# A minibinder on the helical face of a MATH domain-containing protein

The surface this binder covers is mostly helical, with loops and a little strand at its edges, and it mixes hydrophobic side chains with polar and acidic ones. It belongs to a MATH domain-containing protein from Brassiceae, and the sequence shown may be just one domain. The binder is a 64-residue minibinder with three helices.

Target sequence: MEILRLLPRTEVISVPNVSEESIPLRTLEVIGFHVLPSQVQSVRLIFERHPEAAVEFRAKNQHLRTTYIIFLLSLIETLYQPLQELSSEDLVEADIALTYLKDAGFKVDWLENKLDLLKARKEKEKACEVRVQEMEVQLHDLKHKFEIEKAELVVCN

Starting binder: SFESFISEFRSFASSFSGSSPFFARIVRRLLEYVEAAADDDDDDDDDVFAFALIAFFIISRIFQ

Co-folded model of the target and the binder:
């Protein structure tokens, strides 16, 4: 009877005698991508939720593939910040990065949809700020005119 | 030298981080990967260095 029945979900269990070397890995392979150990869970989660994302991805060089994963992780981290933390420049640059992911064969419609939503919300926010600023100018001008007329009334009697 | 490349790469990253946190994040992560890959015995330091330089130039040309 084999020990493997006691280890139901873990495929990376080290055999203690083999693990005596204890050489730490600098990068790890996740779904055909070489990533840092700190990135492993993030990459796994992304492809669990979006298993189609890299099916048509064409880059074959491992370092180039890692570069694209870094773009993807950075894009996700940026797009899922609160709207107040996002600048218009962030959204322009995220759009550029998203386009390069798509051109390389990544299926990232969910990020494209998120970006479009953020762009629309940011435009609405900017338009509201402009309107409020214009209304503040008008209020200031009206208050000034009111004080002039009020002063004129006193002079007249 | 590799340390010299890292210094130049970090200086370039500073020029982006002043105007864009997104690009600064990408450059920082590329730097972390290059350093980790250079320590890996399976990778040729010259290949990793050349590839990181290519990725760096692609980013800088595209985002200009």
């Amino acid at each position: 009877m084999e020990i493997l029945r006691l280890l139901p979900r873990t495929e990376v269990i080290s055999v203690p005698n083999v693990s005596e070397e204890s050489i730490p890995l600098r990068t790890l392979e996740v779904i055909g991508f070489h990533v840092l150990p700190s990135q492993v869970q993030s990459v796994r989660l992304i492809f669990e939720r979006h298993p189609e994302a890299a099916v048509e991805f064409r880059a074959k060089n491992q370092h180039l593939r890692t570069t694209y994963i870094i773009f993807l992780l950075s894009l996700i981290e940026t797009l899922y910040q609160p709207l107040q933390e996002l600048s218009s420049e962030d959204l322009v640059e995220a759009d550029i990065a998203l386009t390069y992911l798509k051109d390389a064969g990544f299926k990232v419609d969910w990020l494209e949809n998120k970006l479009d939503l953020l762009k629309a919300r940011k435009e609405k926010e900017k338009a509201c700020e402009v309107r409020v600023q214009e209304m503040e100018v008008q209020l200031h001008d009206l208050k000034h005119k009111f004080e002039i007329e009020k002063a004129e009334l006193v002079v007249c009697n | 030298s590799f340390e010299s490349f890292i210094s130049e790469f970090r200086s370039f990253a500073s020029s982006f981080s002043g105007s864009s946190p997104f690009f600064a994040r990408i450059v920082r992560r590329l730097l972390e990967y290059v350093e980790a890959a250079a320590d890996d015995d399976d990778d040729d330091d010259d290949d990793v260095f050349a590839f990181a330089l290519i990725a760096f130039f692609i980013i800088s040309r595209i985002f200009q």

All structures here are computed, and every verdict comes from a prediction about the interface, with no affinity measured. Each round makes one mutation in the best design so far and is compared with that design.

## Where binder helices 1 and 2 meet

Round 1. What happens with glycine in place of Phe22, early in binder helix 2?

Prediction: The mutation is predicted to be harmful. In the starting design, the ring lies against the target's Ser74, Leu75, Thr78, Glu93, Ala94 and Ala97. With glycine, the complex cannot be modelled reliably, so its new contacts are unknown. Losing a large hydrophobic anchor is a likely cause, and glycine may also weaken the helix. Phe22 stays.

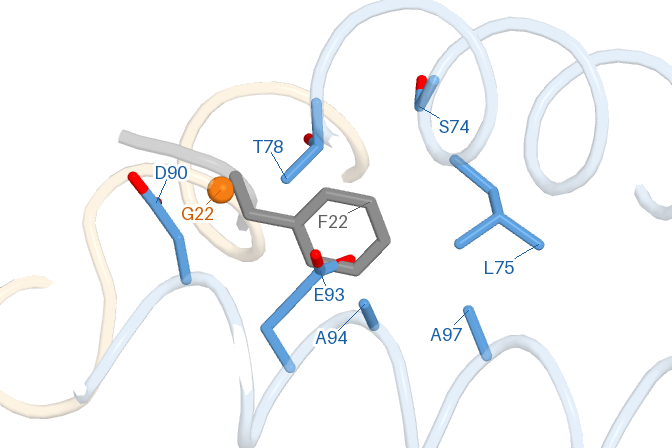
Glycine in place of Phe22 near Leu75, Thr78, Ala94 and Ala97, with the old side chain in gray, the new residue in orange and target residues in blue. In every panel, a dashed line is a polar contact in that particular model; some don't hold up in repeat predictions, and the text doesn't count them.

Round 2. How does the binder fare with arginine in place of Ser19, in helix 1?

Prediction: Predicted affinity is much higher. Serine only grazes the target's Glu89, whereas the long, positive arginine forms a salt bridge with Glu93. Binder residues Ser20, Pro21 and Phe22 also settle against the target's Asp90, although binder Leu30 leaves target Thr67 and binder Tyr33 loses its hydrogen bond to target His63. A complementary charge probably helps seat this turn on the acidic patch. This becomes the best design so far.

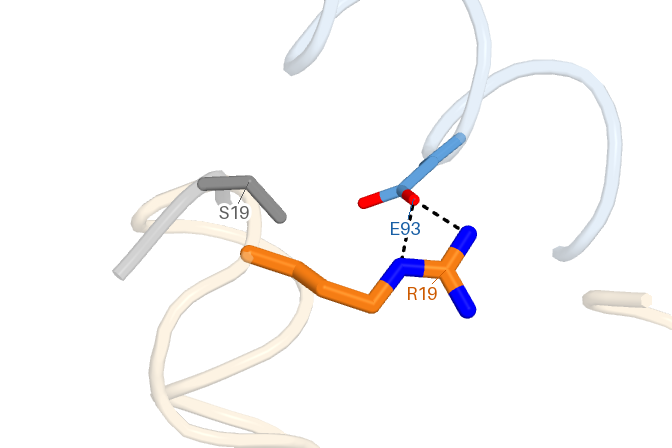
Arginine in place of Ser19, with the target's Glu93.

## Binder helix 3 and the far end of helix 2

Round 3. What is the effect of serine in place of Asp47, in binder helix 3?

Prediction: The change is predicted to be harmless, with no clear gain. Aspartate rests against the target's His63 and hydrogen-bonds to it through the backbone. Serine gives up the packing but keeps the bond, which may be why the smaller, uncharged residue suffices. Asp47 is retained.

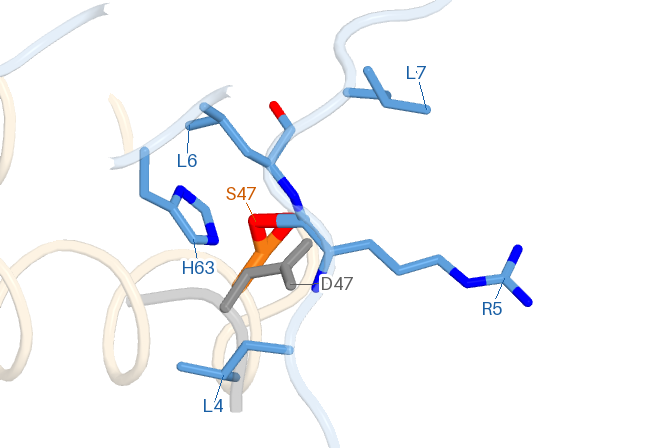
Serine in place of Asp47, with the target's His63 and the stretch from Leu4 to Leu7.

Round 4. What follows from alanine in place of Ile62, late in binder helix 3?

Prediction: This design scores below the best design so far. Isoleucine fits against the target's Phe71, Ile96 and Tyr100, while alanine reaches only Tyr100. A lone methyl group seems too small to cover this hydrophobic patch, and Ile62 stays.

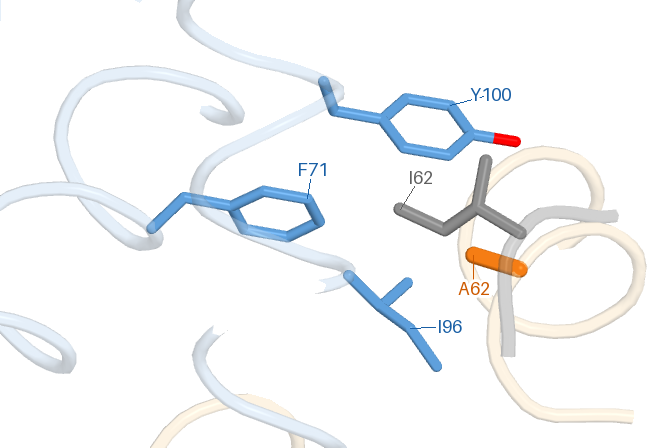
Alanine in place of Ile62, with the target's Phe71, Ile96 and Tyr100.

Round 5. What does leucine in place of Ala37 do, toward the end of binder helix 2?

Prediction: Leucine is predicted to improve binding. Alanine has no consistent contact with the target, and leucine just brushes its Thr27 and His63. Nearby, binder Tyr33 gains a contact with target Val35. The larger side chain may help position this end of the helix, though such light contacts explain the gain only in part. Leu37 joins Arg19 in the best design so far.

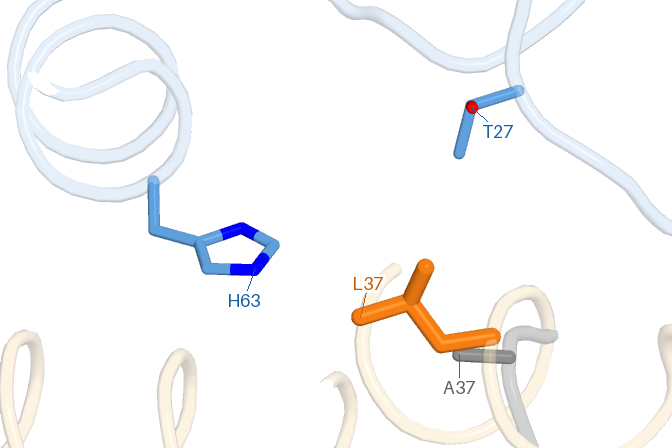
Leucine in place of Ala37 near the target's Thr27 and His63, with the old binder laid onto the new pose.

Round 6. What happens with tyrosine in place of Phe51, in binder helix 3?

Prediction: Predicted affinity is lower. Phenylalanine sits against the target's His63 and Thr66. Tyrosine keeps His63 and hydrogen-bonds to Thr67, but leaves Thr66. Binder Tyr33 and Leu37 gain contacts with His63, yet Tyr33 loses the target's Val35 and Leu36, and binder Ile54 loses its Leu64. The new polar bonds apparently do not make up for the disturbed packing, so Phe51 remains.

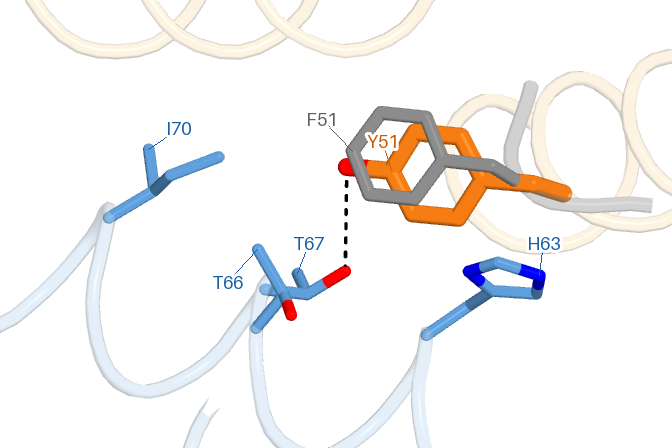
Tyrosine in place of Phe51, with the target's His63, Thr66, Thr67 and Ile70.

## Binder helices 1 and 3

Round 7. How does the design respond to lysine in place of Phe5, early in binder helix 1?

Prediction: It scores about level with the best design so far. Neither residue keeps up a contact with the target, which probably explains why so large a chemical change has so little effect. The result says little about the stability of the binder's own fold. Phe5 is kept.

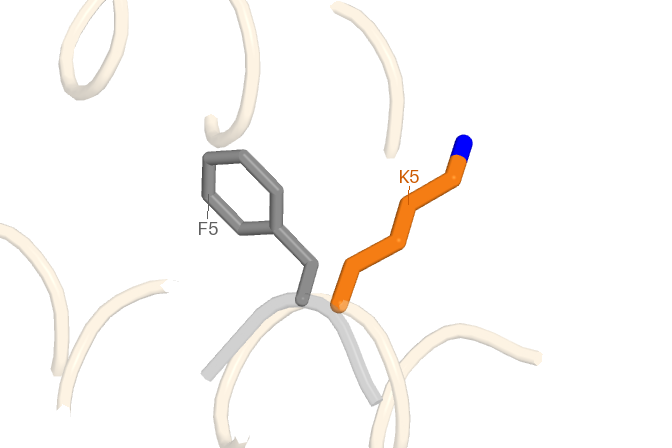
Lysine in place of Phe5, with no target residue close enough to be drawn.

Round 8. What comes of valine in place of Ile62, in binder helix 3?

Prediction: Valine is predicted to be harmless. It loses isoleucine's contact with the target's Ile96 but holds on to Phe71 and Tyr100, while binder Ile54 picks up target His63. Since alanine loses Phe71 as well and scores lower, enough bulk to reach that ring appears to be what counts. With nothing gained, Ile62 stays.

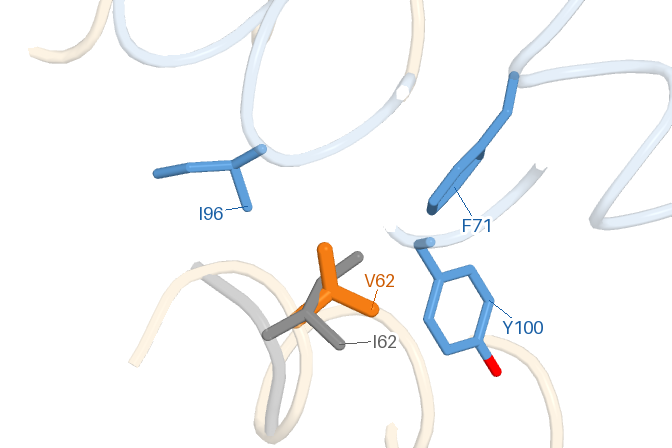
Valine in place of Ile62, with the target's Phe71, Ile96 and Tyr100.

Round 9. What is the effect of leucine in place of Phe51, in the same helix?

Prediction: The mutation is predicted to impair binding severely. Like tyrosine, leucine keeps the target's His63 but loses Thr66. Binder Tyr33, Ile58 and Ile59 come away from target Val35, Leu64 and Phe71, respectively. New contacts from binder Leu30 to Thr67 and from Tyr33 to Thr66 do not compensate. Hydrophobicity alone seems insufficient here, and the shape of the phenyl ring may support the packing around it. Phe51 is retained.

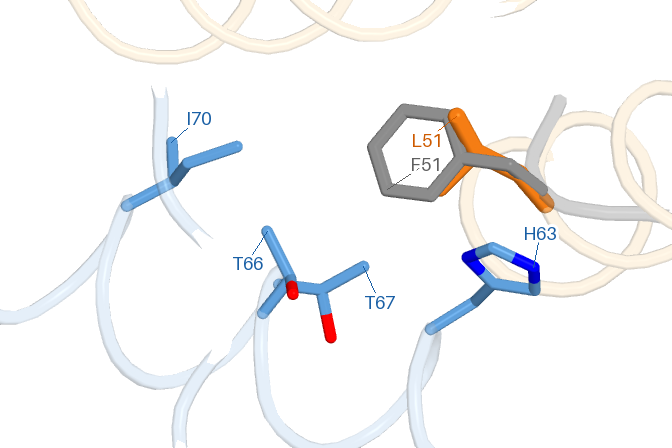
Leucine in place of Phe51, with the target's His63, Thr66, Thr67 and Ile70.

## Around the target's Glu93 and His63

Round 10. How does the binder fare with leucine in place of Phe23, early in helix 2?

Prediction: The swap is predicted to be helpful. Both side chains lie against the target's Glu93, and the only other difference is that binder Ser20 loses its hydrogen bond to that glutamate. The contacts do not explain the gain. The best design so far now carries Arg19, Leu23 and Leu37.

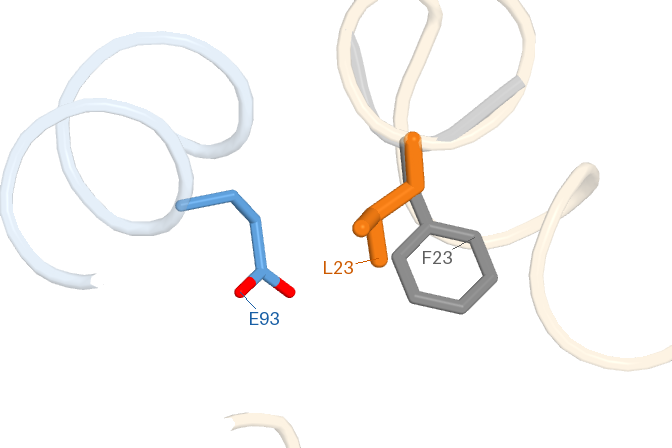
Leucine in place of Phe23, with the target's Glu93.

Round 11. With Leu23 present, what does tyrosine in place of Phe51 do?

Prediction: It scores below the best design so far, as it did in round 6. The ring stays against the target's His63 and leaves Thr66, this time without bonding to Thr67. Binder Tyr33 gains hydrogen bonds to His63 and Thr66, and binder Ser20 regains its bond to target Glu93. However, Tyr33 again loses target Val35 and Leu36, and binder Ile54 loses target Leu64. The repeated pattern suggests that the added hydroxyl unsettles nearby packing. Phe51 stays.

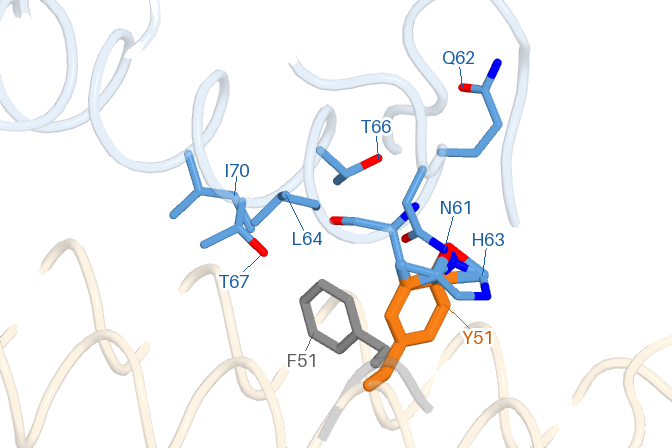
Tyrosine in place of Phe51, with target residues including His63, Leu64, Thr66 and Thr67.

Round 12. On this same design, what happens with serine in place of Asp47?

Prediction: Predicted affinity is essentially unchanged. Both residues hydrogen-bond to the target's His63 through the backbone and the side chain, and binder Tyr33 adds a contact with target His34. As in round 3, the negative charge appears dispensable. The mutation is not carried forward.

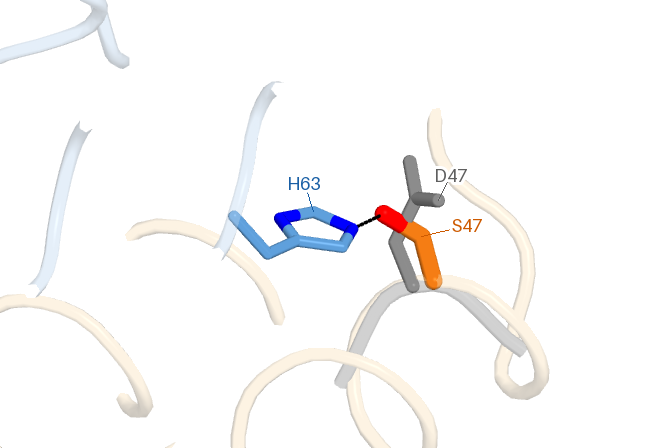
Serine in place of Asp47, with the target's His63.

Round 13. What follows from lysine in place of Phe63, just past binder helix 3?

Prediction: Predicted affinity is far lower. The ring nestles among the target's Phe71, Glu93, Ile96 and Ala97, whereas lysine finds no lasting partner. The binder also loses the bridge from Arg19 to Glu93, along with Pro21's contact with Asp90 and Tyr33's with Val35. Its Ser20 and Ile62 now touch Glu93 and its Arg61 touches Tyr100, but the deficit remains. This largely hydrophobic site seems ill suited to a charge, even with a glutamate beside it. Phe63 is kept.

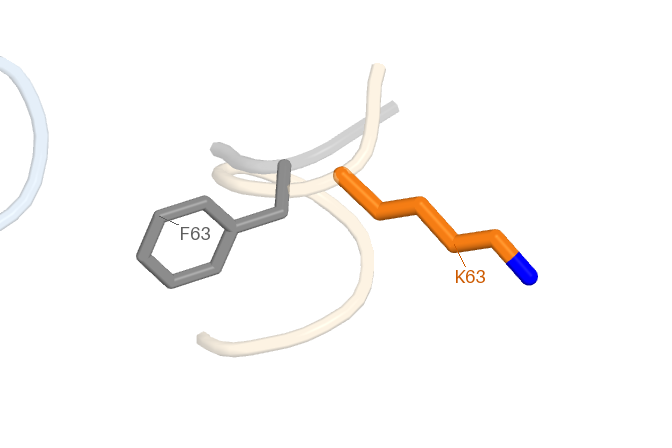
Lysine in place of Phe63, with the old binder laid onto the new pose and no target residue close enough to be drawn.

Round 14. What is the effect of arginine in place of Ser20, in the loop before binder helix 2?

Prediction: This arginine is predicted to be very harmful. Serine rests against the target's Glu89. Arginine instead forms a salt bridge with Glu93, while binder Arg19 loses its own. Binder Phe22 also loses both its packing and its backbone hydrogen bond with target Asp90, although binder Tyr33 gains target His34. The neighboring arginines probably compete for one partner and shift the turn. Ser20 remains.

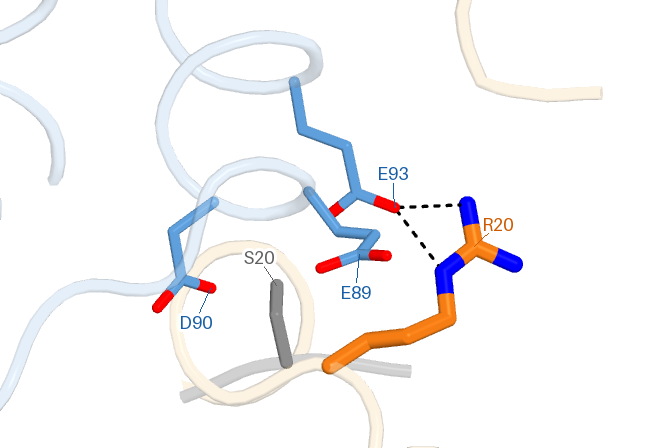
Arginine in place of Ser20, with the target's Glu89, Asp90 and Glu93.

## Along binder helix 2

Round 15. What does aspartate in place of Glu32 do?

Prediction: The design scores about the same as the best design so far. Either residue only skims the target's Leu36, so shortening the side chain while keeping its charge presumably disturbs little. Glu32 stays.

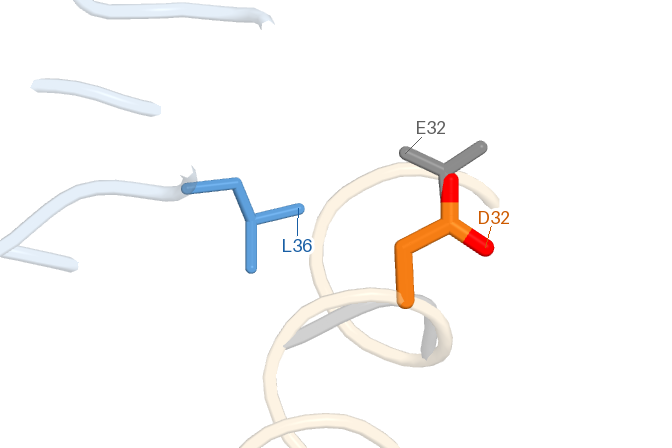
Aspartate in place of Glu32, with the target's Leu36.

Round 16. How does the binder fare with glycine in place of Arg29?

Prediction: The mutation is predicted to be harmless. Arginine lies along the target's Ile70 and Leu73, hydrogen-bonds to Ser74 and forms a salt bridge with Glu77. Glycine keeps just a faint contact with Ile70, while binder Arg25 moves against Ser74. The contacts alone would suggest a penalty, but binder Arg25 and Arg28 also pair with Glu77 and may make Arg29 redundant. Without a gain, Arg29 is retained.

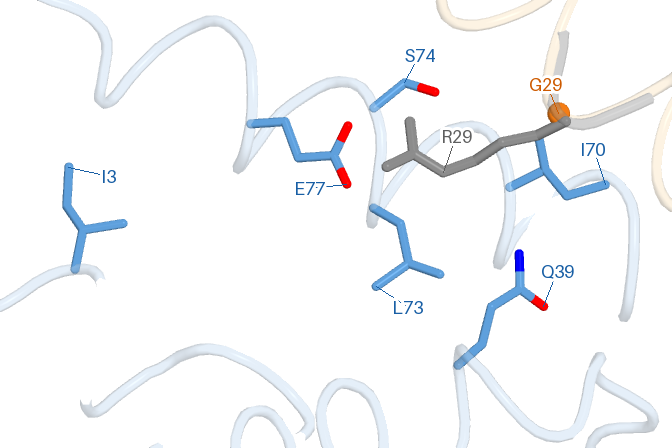
Glycine in place of Arg29, with target residues including Ile70, Leu73, Ser74 and Glu77.

Round 17. What happens with leucine in place of Pro21, at the start of the helix?

Prediction: Predicted affinity hardly moves. Proline leans on the target's Asp90, whereas leucine hydrogen-bonds to it through the backbone, where it has an amide hydrogen that proline lacks. Binder Arg25 loses its hydrogen bond to target Gln81. These changes may roughly cancel, and Pro21 stays.

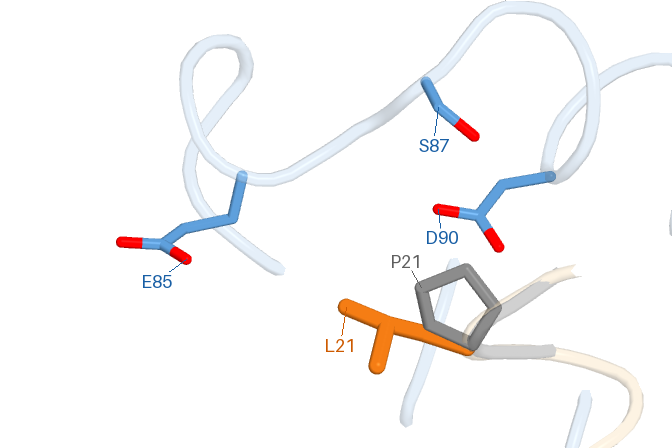
Leucine in place of Pro21, with the target's Glu85, Ser87 and Asp90.

## The whole interface

The best design overall comes from round 10 and has arginine in place of Ser19, leucine in place of Phe23 and leucine in place of Ala37. It scores far above the starting design, and its interface is predicted with confidence.

Final binder: SFESFISEFRSFASSFSGRSPFLARIVRRLLEYVEALADDDDDDDDDVFAFALIAFFIISRIFQ

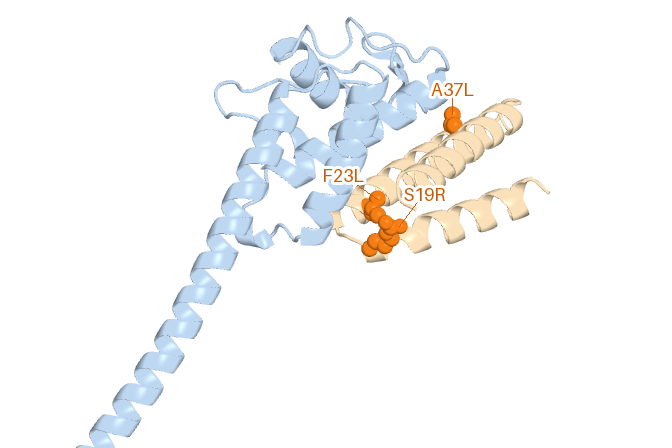
The whole final complex, with the target in pale blue, the binder in pale orange and the side chains that differ from the start as orange spheres.

Against this target, the predictions favor large hydrophobic anchors on the helical face. Binder Phe22 covers the area around the target's Leu75, Ala94 and Ala97, and binder Phe63 meets its Phe71 and Ile96. Binder position 62 needs enough bulk to reach Phe71, which isoleucine and valine both supply. At position 51, beside the target's His63 and Thr66, phenylalanine is preferred to both tyrosine and leucine.

At the acidic patch, the predictions favor arginine at binder position 19, paired with target Glu93, and a small serine next to it at 20. They also prefer leucine at 23 and 37, for less evident reasons. Positions 5, 21, 29, 32 and 47 accept the substitutions tried, so even a well-connected side chain such as Arg29 can be dispensable.

The changes predicted to weaken binding, and so to be avoided, are glycine at 22, alanine at 62, lysine at 63, either replacement at 51 and an arginine at 20 beside Arg19. A new hydrogen bond or salt bridge is not favored when it comes at the cost of the packing around it.